# Fitting a helical minibinder to a SelB winged-helix protein

A protein surface that mixes charged side chains with exposed nonpolar ones poses a double problem: a binder must cover the nonpolar parts without stripping water from charges it cannot pair. The target here, a Flavonifractor protein containing the fourth winged-helix domain of elongation factor SelB, offers such a site, with leucine, alanine and proline set among arginines and glutamates.

Target sequence: MEALARGGPAAGALPRSPLGSPRPSEEAERELAALYRQLGLAAPAWERVEPRFAGRIKEARRALRRLRERGELAELAPGRYVHRAAAAAAERALRDSFGEHPFRLAQARDILGLSRGDTLLLLELWDSTGVTRREGDARRFT

Starting binder, a 66-residue design with two helices: MMTREERRRRRRVRRAYRALRRAFREAVDAFLEEGGDGLSSEEEDEEFLRFFRRYRRILRRLEALM

A model of the two together, with the target as the first chain:
């Protein structure tokens, strides 16, 4: 990821604390958010992401916690996260296809280009947060 | 200010959380990665979701205590 390799401290465009240079965890937070936005619905396990922050692991973990607390990252499963923008885009794609009509997992999977398992995790996230509800073997947007 | 006993309890909760989270993560990965599609029927989906929802709730409760 070229952006991560170039996201060192003191870059002039980075957000700053009110009293000075960005804190290391704030820089890691921006980098981590940008990475998850770029990954879209490919929600790799945290163990595959964390090494990109070698030398800043504590800052990366703190950044992850903050992004989760703010709702910028949603947890699909332990250690697997999706950016809220990617989830919103996926929701919009399925709404464009189905509107208020019920849809099945395989239909959502095919539209989103995901594995069956990854699609199931996303639909479970939406069921648990009220975006969709189960109706027998199908789901519908609420 | 936390007491010494409260700090010990929080350390125990954090350790339990990390251990359970690791085990749960490995179980989810195994369910979803085996054989390419991981889950192959709606019956298997339901079994996984019942298991997944229960342990997700437990993890969330532990996290709230930390």
């Amino acid at each position: 990821m070229e952006a991560l390799a170039r996201g060192g401290p003191a870059a002039g465009a980075l957000p700053r604390s009110p009293l000075g240079s960005p804190r290391p965890s704030e820089e890691a937070e921006r980098e981590l958010a940008a990475l998850y936005r770029q990954l879209g619905l490919a929600a790799p396990a945290w163990e595959r992401v964390e090494p990109r922050f070698a030398g800043r692991i504590k800052e990366a973990r703190r950044a992850l916690r903050r992004l989760r607390e703010r709702g910028e990252l949603a947890e699909l499963a332990p250690g697997r996260y999706v950016h809220r923008a990617a989830a919103a885009a996926a929701e919009r794609a399925l709404r464009d296809s189905f509107g208020e009509h019920p849809f099945r997992l395989a239909q959502a999977r095919d539209i989103l280009g995901l594995s069956r398992g990854d699609t199931l995790l996303l639909l479970e996230l939406w069921d648990s947060t009220g975006v969709t509800r189960r109706e027998g073997d199908a789901r519908r947007f609420t | 200010m936390m007491t010494r006993e409260e700090r010990r309890r929080r350390r125990r909760v954090r350790r339990a959380y990390r251990a359970l989270r690791r085990a749960f993560r490995e179980a989810v990965d195994a369910f979803l990665e085996e054989g390419g599609d991981g889950l192959s029927s709606e019956e298997e989906d339901e079994e996984f979701l019942r298991f997944f929802r229960r342990y997700r709730r437990i993890l969330r409760r532990l996290e709230a205590l930390m």

All structures, and all judgments of whether a change strengthens, weakens or maintains binding, are computed rather than measured. Each step applies script-chosen substitutions to the best design so far, and they are carried forward only if the variant ranks better.

## 1. E33→L, E42→L and F48→L

With E33→L, E42→L and F48→L, the binder ranks far worse than the starting design. Previously, E42 formed a salt bridge with target R104 while lying near target D137, F48 rested against target L120 and L121, and E33 had no stable partner. The variant cannot be placed reliably on the target, so the damage cannot be traced to one substitution.

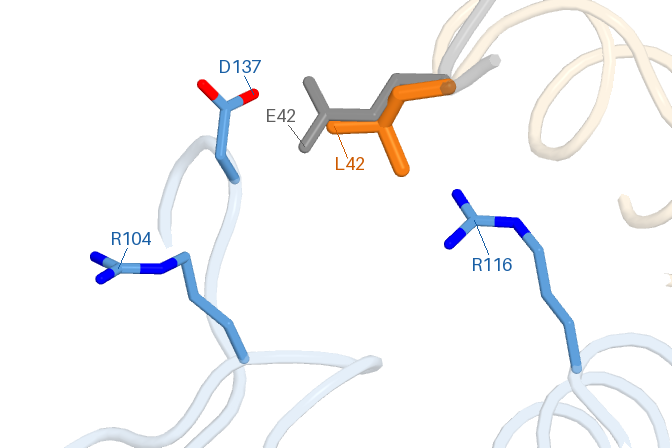
Binder E42→L near target R104, R116 and D137, with the old side chain in gray, the new one in orange and target residues in blue. Dashes in these pictures mark polar contacts in a single prediction; the description keeps to bonds found in a majority of the models.

## 2. D37→Q and F48→L

Predicted binding is reduced by D37→Q and F48→L. Position 37 gives up only a glancing contact with target R116. In the second helix, leucine 48 fails to reach target L120 and L121 as phenylalanine did, and binder R53 loses its salt bridge to target E124. The smaller side chain may fill this space poorly, despite some new packing by the first helix.

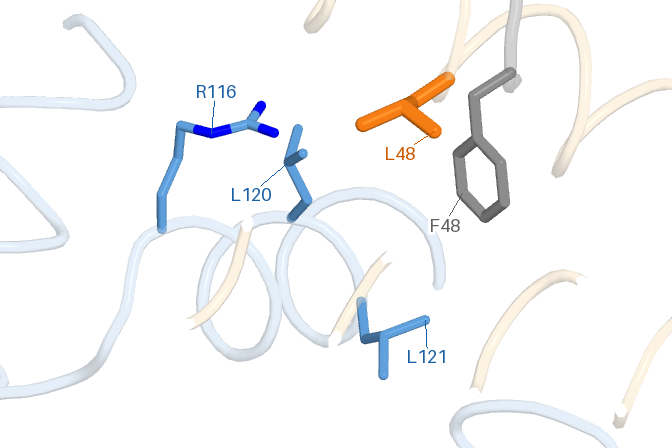
Binder F48→L with target R116, L120 and L121.

## 3. R25→Q and D29→F

R25→Q and D29→F leave predicted binding essentially unchanged and are not kept. These first-helix positions lose their salt bridges to target E47 and R80, respectively. Q25 instead hydrogen-bonds to the backbone of target P78, while F29 finds no lasting partner. Binder R21 switches from target E75 to E47, suggesting that the charged pairs here can be rearranged at little cost.

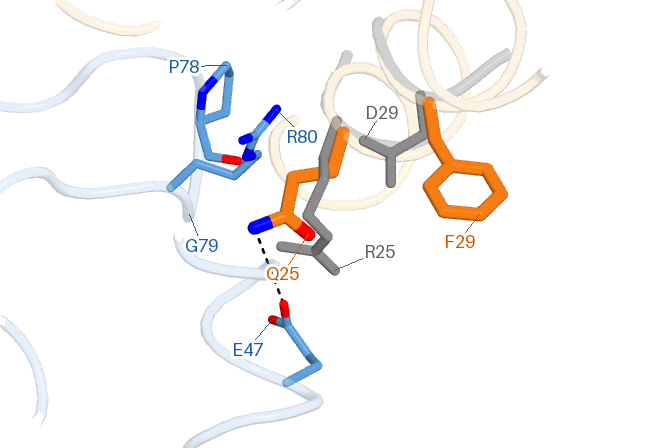
Binder R25→Q and D29→F beside target E47, P78, G79 and R80.

## 4. D29→E and G35→D

Predicted affinity rises with D29→E and G35→D, and both are carried forward. E29 preserves the salt bridge to target R80. Where glycine made no steady contact, D35 lies against target R116 and hydrogen-bonds to the backbone of target G117. An acid plausibly suits this basic spot, though its effect is not isolated. Packing also shifts, as binder F31 meets target L120 and binder F48 draws back from target L120 and L121.

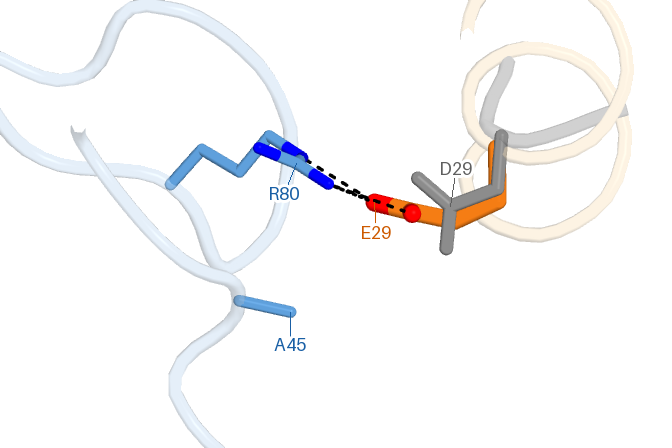
Binder D29→E with target A45 and R80.

## 5. R21→F and F48→G

The pair R21→F and F48→G is strongly disfavored by the calculation. R21 had paired with target E75 and rested on target P78, whereas F48 now only grazed the target's leucines. No dependable model of the complex emerges. Glycine may destabilize the second helix and leave a cavity, but the new ring at position 21 could also contribute.

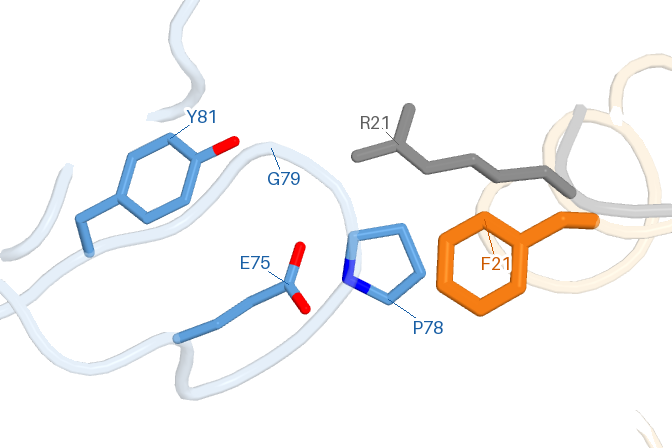
Binder R21→F, laid onto the earlier design's pose, with target E75, P78, G79 and Y81.

## 6. L20→I and F24→L

The variant carrying L20→I and F24→L ranks better and becomes the best design so far. Position 20 stays out of the interface, and L24 sits against target P78 as phenylalanine did. Binder V28 gains contact with target A77, so a smaller residue at 24 may let the first helix settle more snugly, although an internal effect of I20 is also possible.

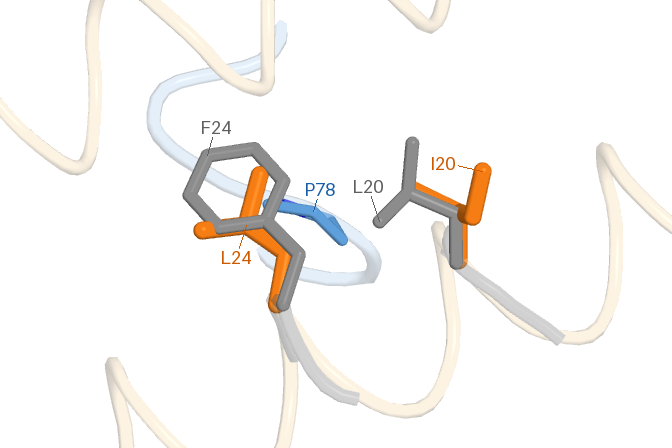
Binder F24→L and L20→I with target P78.

## 7. E46→Y, L49→I and R56→K

Predicted affinity falls with E46→Y, L49→I and R56→K, all in the second helix. Y46 lies against target R134 but cannot form glutamate's salt bridge. I49 still covers target L120 and E124, and K56 still pairs with that glutamate. The lost charge pair or isoleucine's lower helix propensity may outweigh a new bridge from binder R53 to target D127.

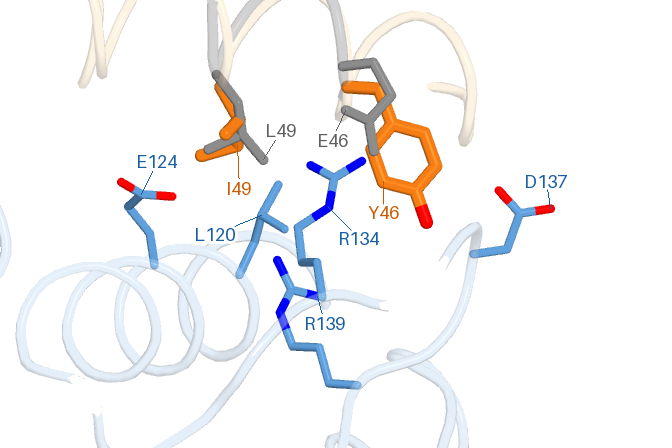
Binder L49→I and E46→Y with target L120, E124, R134, D137 and R139.

## 8. T3→S, R25→A and D45→E

After T3→S, R25→A and D45→E, the design ranks about the same, and the substitutions are set aside. Position 3 has no steady target partner. A25 loses the salt bridge to target E47 and most contact with target P78, while E45 keeps the bridge to target R116 but leaves target L120. Either the changes matter little in this background or they offset one another.

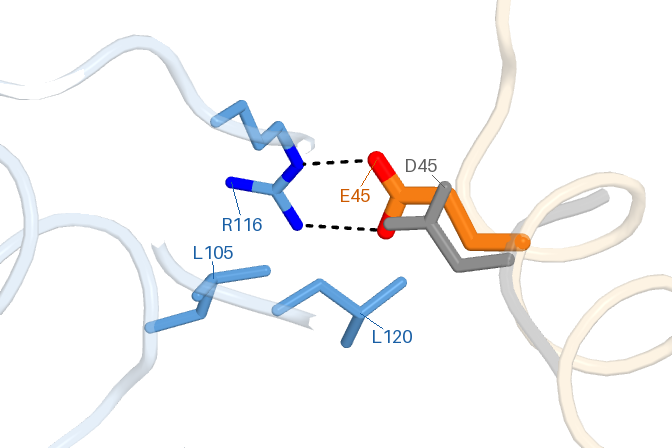
Binder D45→E near target L105, R116 and L120.

## 9. L32→Q and S41→A

L32→Q and S41→A sharply reduce predicted binding. Loop residue 41 only brushes target R116 in either form. L32 had nestled against target R80, G117 and L121, whereas glutamine hydrogen-bonds to target D118. Binder E29 and D35 also lose their target contacts, which suggests that a polar residue at 32 unseats this end of the first helix.

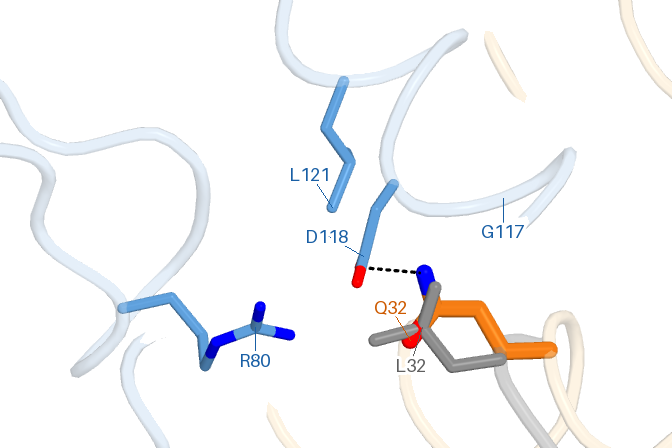
Binder L32→Q among target R80, G117, D118 and L121.

## 10. R21→S, D45→E and E63→F

Predicted binding is improved by R21→S, D45→E and E63→F, and all three are carried forward. S21 gives up bonds to target E75 and Y81 but removes a positive charge near target R68, which now hydrogen-bonds to binder Y17. E45 retains aspartate's contacts with target R116 and L120, and binder D35 trades its earlier contacts for a salt bridge to that arginine.

Unlike the unengaged glutamate before it, F63 lies across target R65, R68 and E69 and makes a backbone hydrogen bond to R65. Long charged side chains have nonpolar stems on which a ring can rest. This added surface and the relieved repulsion are both plausible causes, and the step does not separate them.

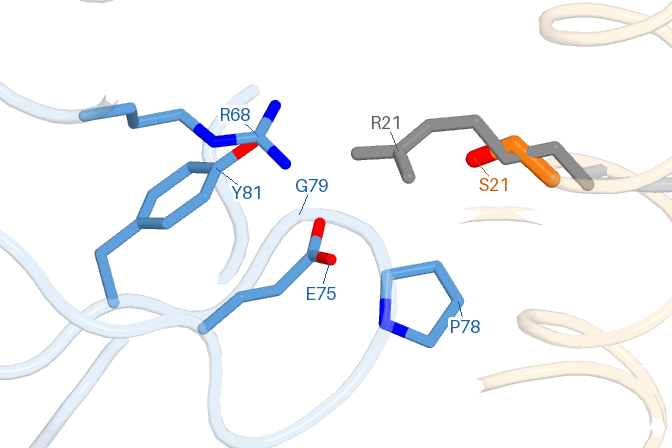
Binder R21→S with target R68, E75, P78, G79 and Y81.

## 11. F52→H and R56→M

With F52→H and R56→M, the variant ranks worse than the best design so far. H52 keeps phenylalanine's contacts with target A77 and L121 and adds a hydrogen bond to the backbone of target L76. Position 56 exchanges a hydrogen bond to the backbone of target E124 for packing against target E75, A77 and P78. These new contacts may not repay the cost of burying a polar ring.

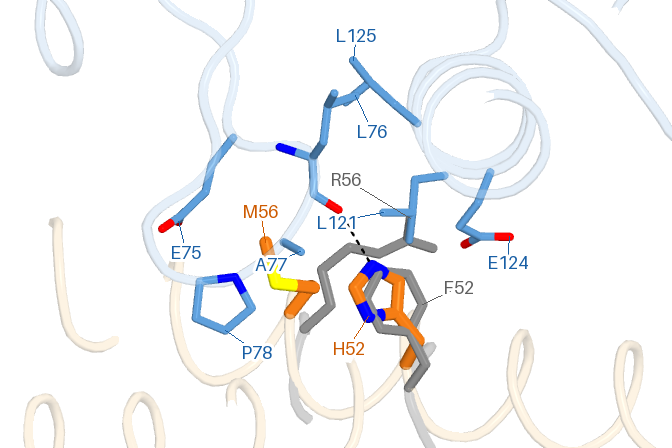
Binder F52→H and R56→M with target E75 to P78, L121, E124 and L125.

## 12. E44→G and F52→H

The calculation disfavors E44→G with F52→H. Histidine here leaves target A77 and L121 for target E124, binder V28 and F31 lose their packing, and binder D35 loses its salt bridge. This again suggests that position 52 needs a nonpolar ring, although glycine at 44, outside the interface, could loosen the helix.

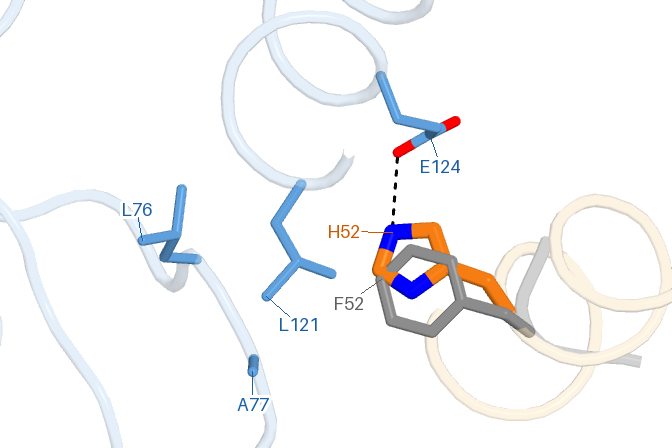
Binder F52→H beside target L76, A77, L121 and E124.

## 13. R25→A, F52→H and R56→M

Predicted affinity falls steeply when R25→A accompanies F52→H and R56→M. H52 and M56 sit much as in step 11, except that H52 no longer covers target A77, and A25 scarcely reaches target P78. Only R25→A distinguishes the two variants, so it appears costly here despite being tolerated in step 8. Perhaps R25 matters more once binder R21 no longer shares the proline contact.

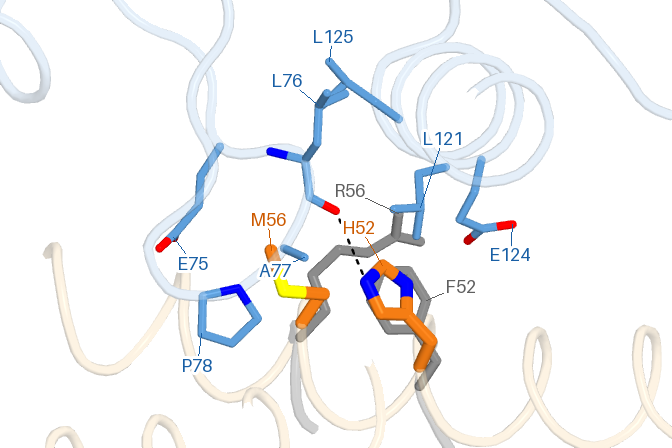
Binder F52→H and R56→M shown with target E75, L76, A77, P78, L121, E124 and L125.

## 14. Y17→W, S21→T and L32→M

The combination of Y17→W, S21→T and L32→M ranks far worse. Tryptophan lacks the hydroxyl of Y17, which was hydrogen-bonded to target R68. Threonine adds a branch near target P78, and methionine replaces the leucine fitted against target G117 and L121. Each looks conservative, but the complex cannot be modelled with confidence and the cause remains unresolved.

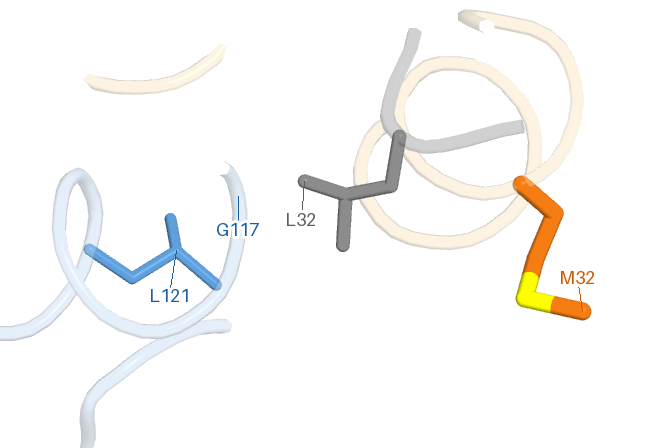
Binder L32→M, superimposed on the earlier design's pose, with target G117 and L121.

## 15. D35→N and F63→R

Predicted binding is greatly reduced by D35→N and F63→R. Neutral N35 cannot keep the salt bridge to target R116. R63 loses the ring's packing and brings a positive charge near target R68, whose hydrogen bond to binder Y17 disappears. Both substitutions make the binder more positive opposite target arginines, a likely reason for the decline.

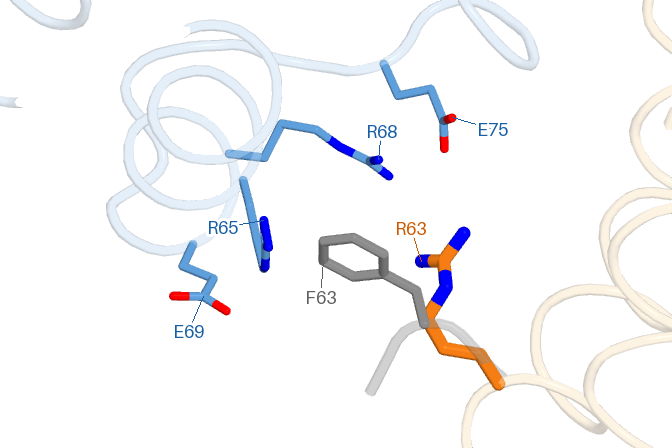
Binder F63→R with target R65, R68, E69 and E75.

## 16. L32→Y and E45→K

L32→Y and E45→K are heavily disfavored by the calculation. No trustworthy bound arrangement is found, so any explanation rests on the earlier contacts. Tyrosine may fit poorly in leucine's place against target G117 and L121, and lysine would turn an attraction to target R116 into repulsion.

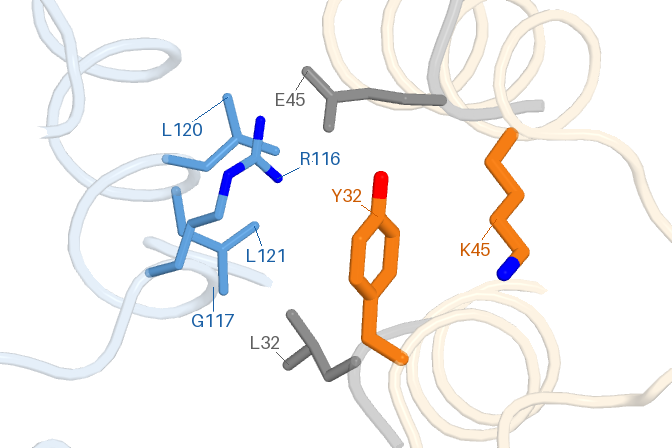
Binder L32→Y and E45→K, placed on the earlier design's pose, with target R116, G117, L120 and L121.

## 17. A16→I, R25→A and R61→A

A large fall in predicted affinity follows A16→I, R25→A and R61→A. Binder positions 16 and 61 have no stable target contact before or after, while A25 again largely lets go of target P78. Binder D35 and R56 actually gain contacts, so the interface alone does not explain the size of the loss.

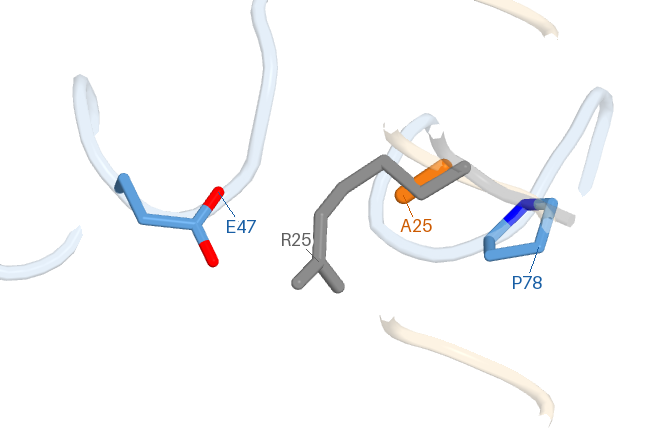
Binder R25→A near target E47 and P78.

## 18. E45→I, L49→M and F63→L

The design with E45→I, L49→M and F63→L ranks worse. M49 preserves leucine's contacts with target L120 and E124, but I45 touches target R116 without pairing its charge. L63 fails to engage the target helix that phenylalanine covered, and binder Y17 loses its bond to target R68. The change at either 45 or 63 could account for the result.

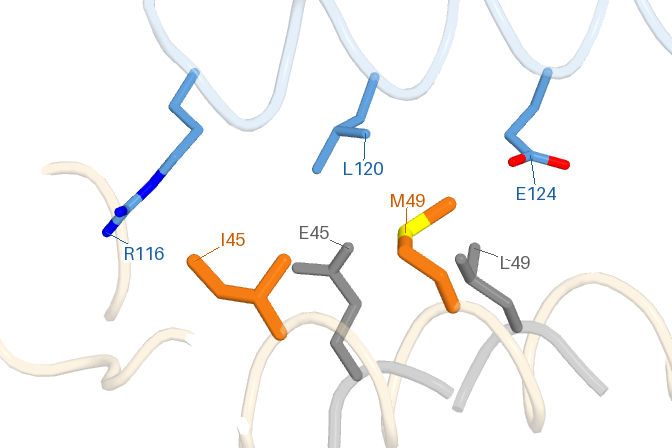
Binder L49→M and E45→I with target R116, L120 and E124.

## The resulting design and what the target favors

The best design overall comes from step 10. It carries L20→I, R21→S, F24→L, D29→E, G35→D, D45→E and E63→F, ranks far better than the start, and has a confidently predicted interface.

Final sequence: MMTREERRRRRRVRRAYRAISRALREAVEAFLEEDGDGLSSEEEEEEFLRFFRRYRRILRRLFALM

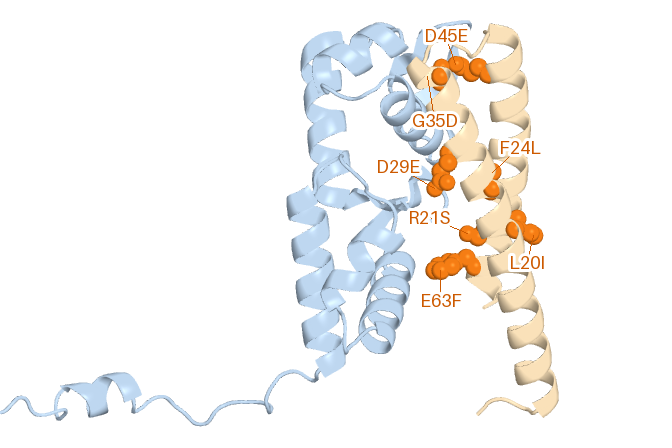
The whole final complex, with the target in pale blue, the binder in pale orange and side chains that differ from the start as orange spheres.

The predictions favor a nonpolar center, in which binder L24 and V28 cover target P78 and A77, while binder F31, L32, L49 and F52 gather around target L120 and L121. Every variant that replaced L32 or F52 ranked lower, though always alongside other substitutions. Around this center, they favor acids at binder positions 35 and 45 facing target R116, and an aromatic ring at 63 across target R65, R68 and E69, with a small residue at binder position 21. Binder Y17 and R53 supply polar contacts to target R68 and E124, respectively.

The same calculations argue against polar replacements at binder positions 32 and 52, new positive charge opposite target R68 or R116, glycine within the second helix, and shrinking binder F48. Once binder position 21 is small, they also favor keeping a long side chain such as arginine at 25 against target P78.